Nanobody variants against a plant 3'-5' exonuclease domain-containing protein

The target was a 3'-5' exonuclease domain-containing protein from a monocot (Liliopsida), possibly a single domain of it. The site was mostly helical, taking in the C-terminal helix and nearby helices and loops.

Target sequence: MATDTYVTEVAFGSDVITTTVTSSGAAVDGWLRDVRSAYGPGLVVGLDVEWRPSFRADQNPVALLQLCVDRSCLIFQFLHADFVPASLGRFLANPGDCFVGVGVDKDAERLSDDHGLAVSNTVDLRPLAAERMGRPDLRQAGLQAVVRAVLGADVVKPQRVTMSRWDAYCLSNEQIRYACIDAFVSFQVGWSLLRT

Starting nanobody (VHH): QVQLQESGGGLVQSGGSLRLSCAASRNISSFLDMGWYRQAPGNQRELVASILRAGPAIYVDSVKGRFTISRDIAENTVYLQMNSLNPEDTAVYYCKGLTLSMASGGDYWGKGTQVTVSS

Predicted starting complex, target first:
């Protein structure tokens, strides 16, 4: 199976996120090495996953993993990958790093079930934001509401994109933007709340 | 490089009020969060109040209802209004700005301003 790597810039507000979309295990290894070199240990990492919705009882496997640190985002296409590098497993399992997102414990469960990857240290942004802001309503909120509450930013989630073919060989620009932004805003919220 | 300069500290009697100011050398809208921390002799520096980019504030329990953090983006300044002061509020108060960038650790600190509350 041929692999591909595509690097693009995604704008969100005044931020520009360098986004690496890849099915190459070697490219994943390189991205992880570059992030560790640039930012050192003790990372806060925005984590999200995508899968193709199913009309049947069977749930489709996780198709994408997104990791975002600062303004650098990886989108890894599991279902078209040549291999999953051992460095990714070590990165996710490192208890010194903190992986943040809305419902991130369920995402970690999916990564374990579908791809054998363990995520050691997850922090769900919902209870974190609810406690830090004295807003119990945020415990049940979606990503959009949490981002609005902490950052004052709006994340658009059109059903056409959320229900799209995440397992496609070539992701559309809209899919790349959506996947990147979800991981990036998770990073921003986590960074804010964990550093306060 | 960003610089933060605190002012407004001093000596005040118990029950009194002070207003701290923190002037930033660049546009404070570029910070993710800004806030106030304090350090009493022999203690670790602790959060007092932080104002998030969205505008809501986070307060430590001991100051809720007595202290108010606010910002004036046009003046590049963050304020801490401190009412009903008691001697336990005596500390050096530091302004902090958090940036999105992890590359420099993200934190910018002022030099601090002394607040002393007499009984």
């Amino acid at each position: 199976m041929a692999t591909d790597t595509y690097v693009t810039e995604v704008a969100f507000g005044s931020d520009v996120i360098t986004t690496t979309v890849t099915s190459s295990g070697a490219a994943v290894d390189g991205w992880l090495r570059d992030v560790r070199s640039a930012y050192g240990p003790g990372l806060v990492v925005g984590l999200d996953v995508e899968w193709r919705p199913s009309f049947r009882a069977d749930q489709n496997p996780v198709a994408l993993l997104q990791l975002c640190v600062d303004r650098s985002c990886l989108i890894f296409q599991f279902l078209h990958a040549d291999f999953v590098p051992a460095s990714l497993g070590r990165f996710l399992a490192n208890p010194g790093d903190c992986f943040v997102g809305v419902g991130v414990d369920k995402d970690a469960e999916r990564l374990s079930d579908d791809h054998g990857l363990a995520v050691s240290n997850t922090v769900d942004l919902r209870p974190l934001a609810a406690e830090r802001m004295g807003r119990p309503d945020l415990r049940q909120a979606g990503l959009q509401a949490v981002v609005r509450a902490v950052l004052g930013a709006d994340v658009v989630k059109p059903q056409r994109v959320t229900m799209s073919r995440w397992d496609a060989y070539c992701l559309s620009n809209e899919q790349i933007r959506y996947a990147c932004i979800d991981a990036f805003v998770s990073f921003q919220v986590g960074w804010s709340l964990l550093r306060t | 490089q960003v610089q933060l300069q605190e002012s407004g500290g001093g000596l005040v009697q118990s029950g009194g009020s002070l207003r701290l100011s923190c002037a930033a050398s660049r546009n404070i809208s570029s910070f993710l969060d800004m806030g106030w921390y304090r350090q009493a002799p022999g203690n670790q520096r602790e959060l007092v109040a932080s104002i998030l980019r969205a505008g809501p504030a986070i307060y430590v329990d001991s100051v809720k209802g007595r202290f108010t953090i606010s910002r004036d983006i046009a003046e590049n300044t963050v304020y801490l209004q401190m009412n009903s002061l008691n001697p336990e509020d005596t500390a050096v108060y530091y302004c902090k700005g958090l940036t999105l960038s992890m590359a420099s650790g993200g934190d910018y600190w002022g030099k601090g301003t002394q607040v002393t509350v007499s009984s």

All structures and changes in binding described here were computed predictions, not experimental observations. Numbering runs sequentially along each chain rather than by an antibody scheme. Each variant was made from the reference, the best nanobody up to that point.

Ala54Ser/Ser101Gly gave a large predicted loss. In the starting nanobody, Ala54 in CDR2 lay against target Val150 and Leu151, with a backbone-to-backbone hydrogen bond to Val150, while Ser101 in CDR3 hydrogen-bonded to target Asp70. The variant could not be placed reliably, so neither change could be singled out.

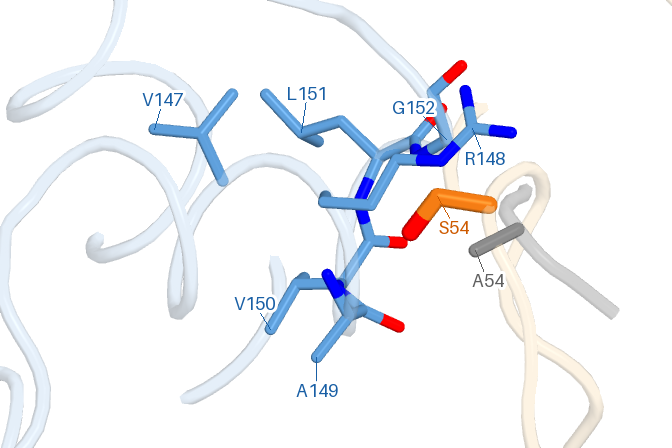
Ala54Ser overlaid on the reference pose, with the old side chain gray, the new one orange and target residues, including Val150 and Leu151, blue. Throughout, dashed lines are the polar contacts of just the one model drawn; only those that persist from model to model count as bonds in the text.

For Leu32Met/Leu52Phe, the predicted effect was strongly negative. Leu32 in CDR1 had rested on target Ser192, and Leu52 in CDR2 on target Met133 and Val150. Both replacements stayed hydrophobic but altered shape, and the modelled complex was too uncertain to show how they fitted.

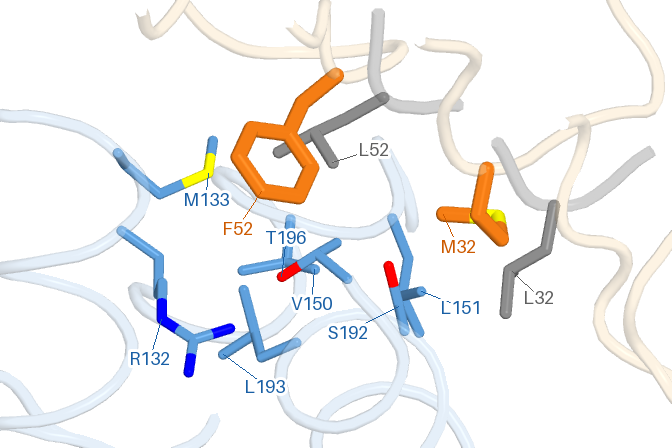
Leu32Met/Leu52Phe with target Met133, Val150 and Ser192.

Leu32Met/Leu52Phe/Ala54Ser also produced a large predicted loss. Adding a hydroxyl near target Val150 did not rescue the preceding pair, and no dependable binding arrangement emerged.

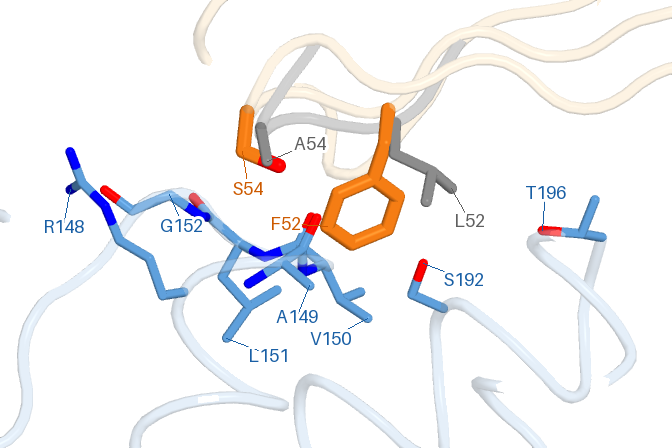
Leu52Phe and Ala54Ser on the reference pose, near target Val150 and Leu151.

A large predicted loss followed Ser101Gly/Asp107Glu. These CDR3 positions had supplied the hydrogen bond to target Asp70 and a salt bridge to target Arg195. Glycine lacks the hydroxyl and glutamate holds its charge farther out, so either could have mattered, but the new contacts were unresolved.

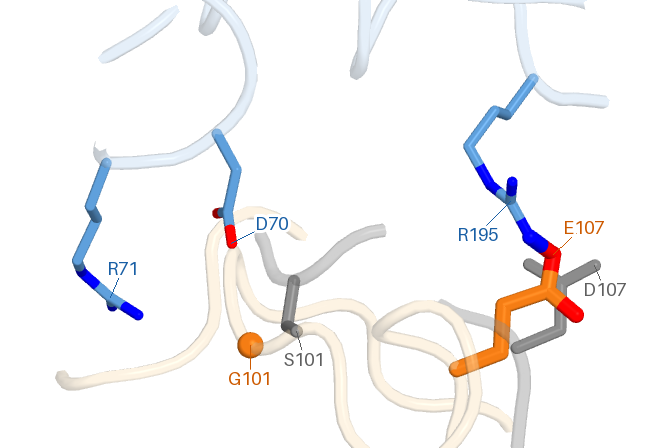
Ser101Gly/Asp107Glu with target Asp70, Arg71 and Arg195.

Ser101Gln alone had a strongly negative predicted effect. Glutamine only grazed target Asp70, where serine had formed a hydrogen bond, and the neighboring binder residue Met102 lost its backbone hydrogen bond to the same aspartate. The longer side chain may have displaced this stretch of CDR3.

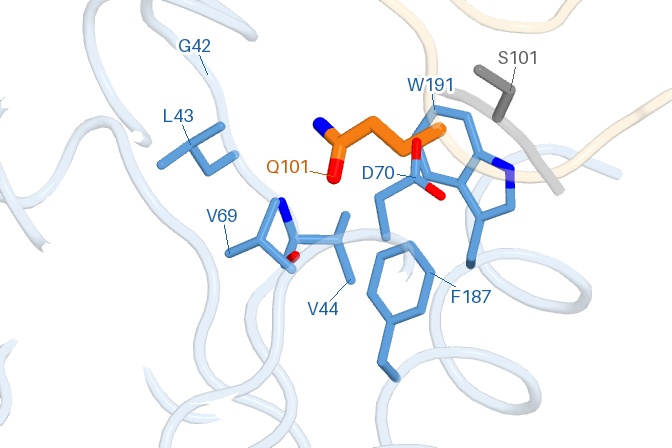
Ser101Gln with target Val69, Asp70 and Trp191.

Leu52Phe/Ala54Ser/Ser101Gly came out as a large predicted loss. It altered CDR2 beside target Val150 and CDR3 beside target Asp70 at once. With no trustworthy placement, the contacts offered no explanation.

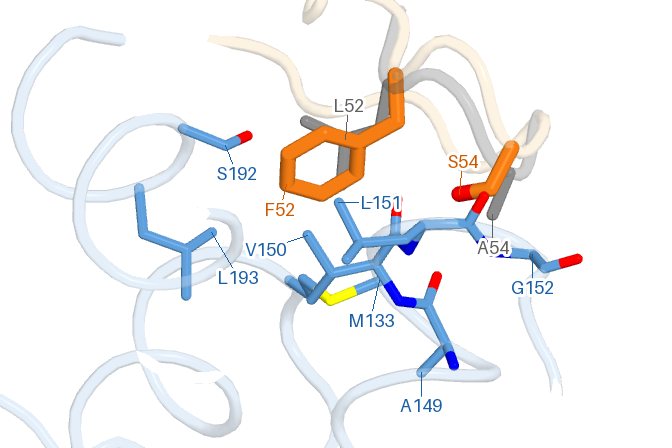
Leu52Phe and Ala54Ser overlaid on the reference pose, with target Met133, Val150 and Leu193.

With Ala103Leu/Asp107Gln, the predicted effect was again strongly negative. Ala103 in CDR3 had sat against target Tyr39, and Asp107 had paired with target Arg195. Extra bulk at the first position and lost charge at the second were both plausible causes, though the variant's pose was uncertain.

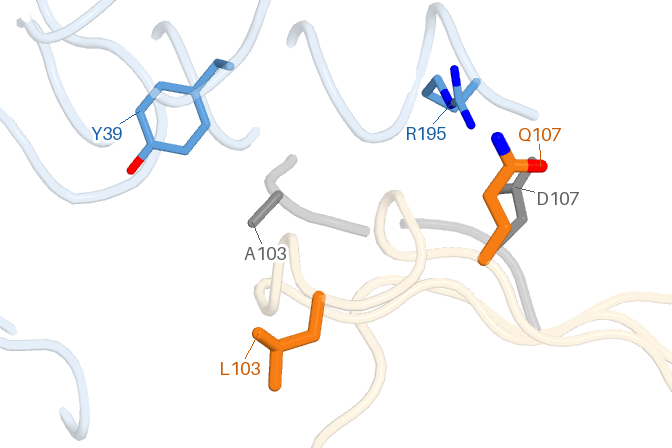
Ala103Leu/Asp107Gln on the reference pose, beside target Tyr39 and Arg195.

Ile58Lys brought a large predicted loss. This CDR2 isoleucine had leaned on target Arg132. Lysine would put a positive charge beside that arginine, which suggested repulsion, although no reliable complex was available to check this.

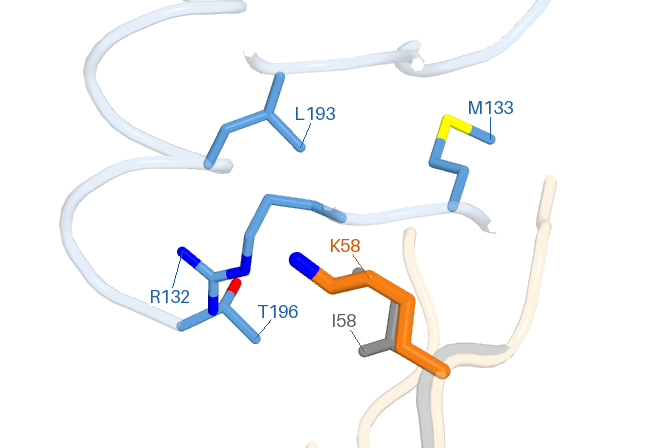
Ile58Lys overlaid on the reference pose, near target Arg132 and Met133.

The predicted effect of Ala54Ser/Asp107Glu was strongly negative. Both were modest chemical changes, at residues that had contacted target Val150 and Arg195 respectively. The nanobody nevertheless had no well-defined position, leaving the cause open.

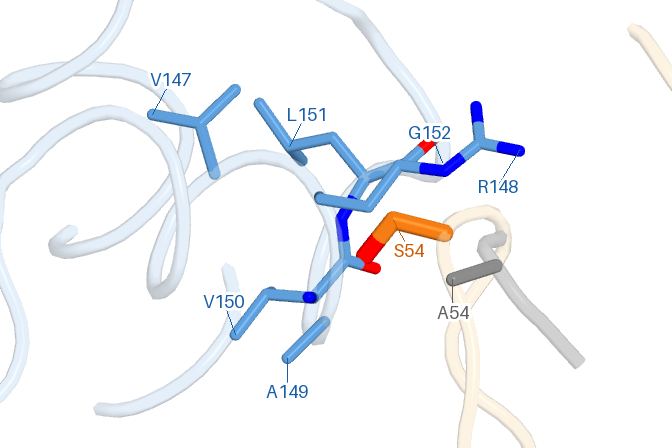
Ala54Ser on the reference pose, with target Ala149, Val150 and Leu151.

Leu32Gln/Leu100Arg led to a large predicted loss, and the starting design remained the reference. Leu32 had contacted target Ser192, while Leu100 in CDR3 had only brushed a patch including target Arg71, Phe187 and Trp191. Polar or charged replacements may have suited these surroundings poorly, but their contacts could not be established.

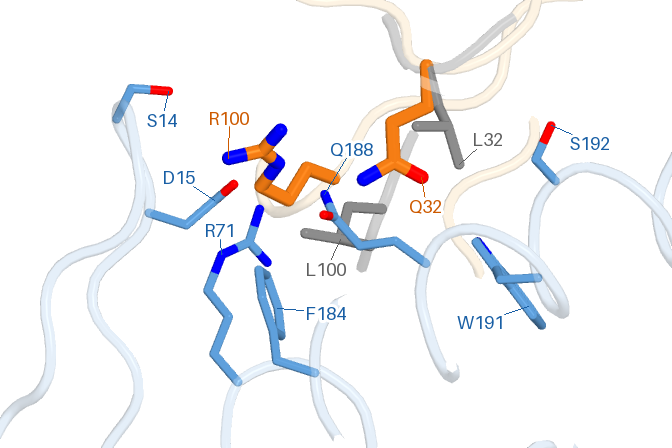
Leu32Gln/Leu100Arg on the reference pose, with target Asp15, Arg71, Trp191 and Ser192.

Leu52Phe/Pro56Tyr gave a predicted gain and became the reference. Phe52 kept leucine's contacts with target Met133 and Val150 and also reached Leu193 and Thr196. Nearby in CDR2, Pro56 had simply rested on Met133; tyrosine kept that contact, hydrogen-bonded to the Met133 backbone and lay against target Arg135. Binder Ile58 shifted from target Arg132 to Met133, binder Leu98 met target Ser192, and binder Ser101 lost its hydrogen bond to Asp70. The aromatic rings probably covered this largely hydrophobic patch more fully. Neither was tested alone, and Phe52 had accompanied losses in other combinations.

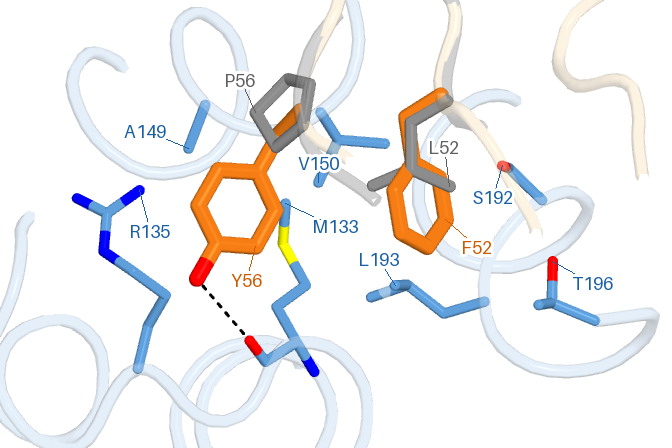
Leu52Phe/Pro56Tyr with target Met133, Arg135, Val150, Leu193 and Thr196.

Against this reference, Asp33Tyr had a negative predicted effect. Asp33 in CDR1 had hydrogen-bonded to target Ser192 and Thr196. Tyrosine instead bonded to the target Arg195 backbone and lay against Arg195 and Thr196, while binder Leu32 lost contact with Ser192 and binder Phe52 with Thr196. The ring's new contacts apparently did not repay the lost hydrogen bonds and disturbed packing.

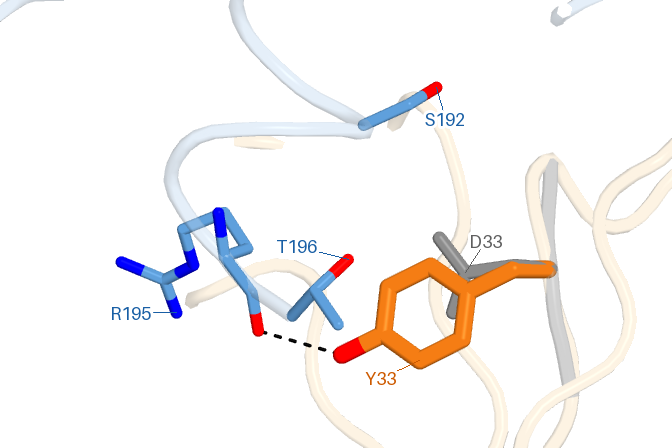
Asp33Tyr with target Ser192, Arg195 and Thr196.

Phe52Glu/Lys96Ser/Gly105Pro resulted in a large predicted loss. Glutamate would put a charge on the hydrophobic patch that Phe52 had covered. In CDR3, Lys96 had hydrogen-bonded to the target Arg195 backbone, a long reach for serine, and Gly105 had bonded to Arg195 through its own backbone, which proline would constrain. Any of these could have contributed, and the model settled on no clear pose.

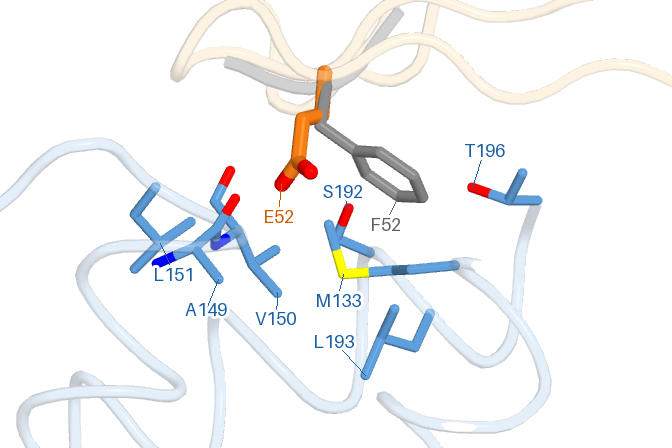
Phe52Glu overlaid on the reference pose, among target Met133, Val150 and Leu193.

For Ile58Met, the predicted loss was large. Isoleucine had packed against target Met133, whereas methionine only skimmed target Arg132. Together with the lysine result, this suggested that the compact, branched shape mattered and that charge repulsion was not the whole explanation.

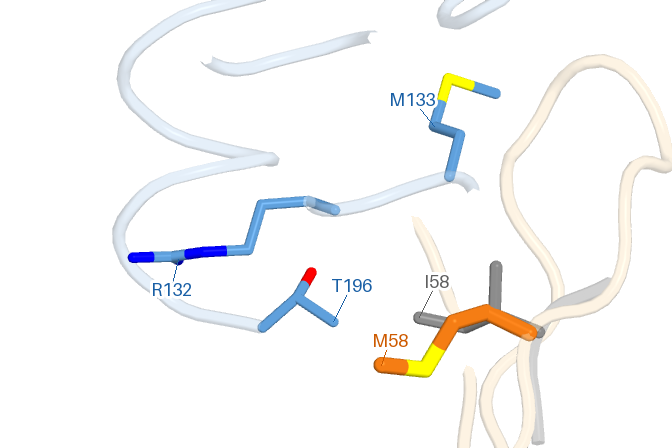
Ile58Met with target Arg132, Met133 and Thr196.

Ala54Ser on its own had a positive predicted effect and was carried forward. Serine preserved alanine's packing and backbone bond, and its hydroxyl added hydrogen bonds to the backbone of target Ala149 and Val150. Binder Met102 lost a contact with target Val69. A small donor seemed well suited to the target backbone here. The earlier losses involving Ser54 had all included other changes and lacked Tyr56, so they had not shown serine itself to be harmful.

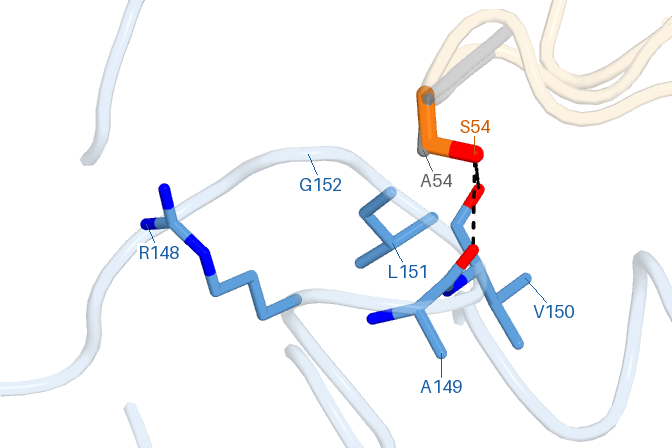
Ala54Ser with target Ala149, Val150 and Leu151.

Thr99Ser/Leu100Thr/Ser101Gly, all in CDR3, yielded a predicted gain and was kept. Ser99 retained the backbone hydrogen bond to target Trp191. Leu100 had by then been packing against target Arg71, Phe184, Phe187 and Gln188; threonine instead made backbone hydrogen bonds to Arg71 and Gln188 and a side-chain bond to Arg71. Gly101, like the serine it replaced, made only glancing contact. Binder Ala103 traded its contact with target Tyr39 for a backbone bond to Asp70, and binder Arg53 lost a salt bridge to target Asp15. A less bulky, more flexible loop may have presented its backbone better, but no single change could be credited.

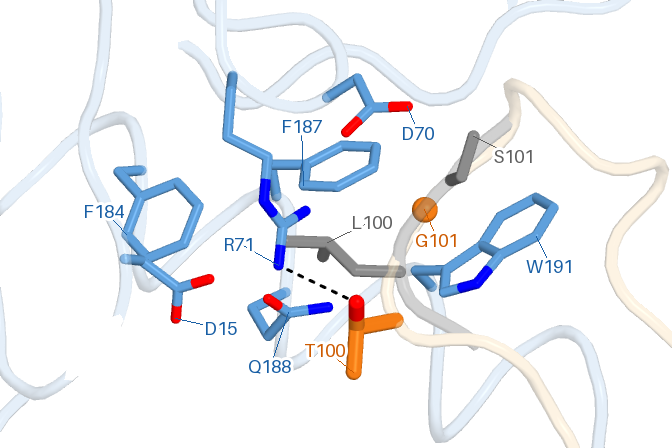
Leu100Thr and Ser101Gly with target Asp70, Arg71, Gln188 and Trp191.

The best design combined Leu52Phe/Ala54Ser/Pro56Tyr/Thr99Ser/Leu100Thr/Ser101Gly. It showed a large predicted gain over the start, and its interface was modelled with confidence.

Final sequence: QVQLQESGGGLVQSGGSLRLSCAASRNISSFLDMGWYRQAPGNQRELVASIFRSGYAIYVDSVKGRFTISRDIAENTVYLQMNSLNPEDTAVYYCKGLSTGMASGGDYWGKGTQVTVSS

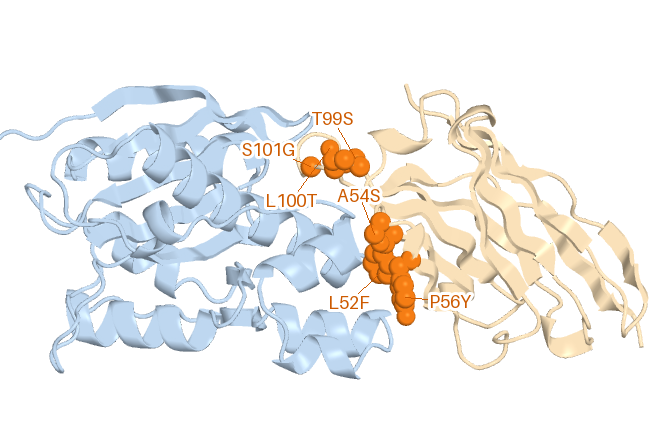
The final complex, with the target pale blue, the binder pale orange and side chains that differ from the start as orange spheres.

In CDR2, the predictions favored aromatic residues at binder positions 52 and 56 together, over the patch around target Met133, with branched Ile58 alongside and a small hydroxyl at 54 facing the backbone of target Ala149 and Val150. In CDR3 they favored small residues at 99 to 101, in a loop whose backbone bonded to target Asp70, Arg71, Gln188 and Trp191. Binder Met102, never varied, lay among target Tyr39, Leu43, Phe187 and Trp191. At the target's C-terminal end, the favored design kept hydrophobic Leu32, short polar Asp33, and Lys96, Gly105 and Asp107 around target Arg195.

The predictions disfavored tyrosine at binder position 33, long unbranched side chains at 58 and glutamine at 101. New charges at 52 or 100 and replacements of Leu32 or Asp107 also looked unfavorable, but only in combinations. That evidence was weaker, since Phe52, Ser54 and Gly101 each appeared in large predicted losses and also in the best design.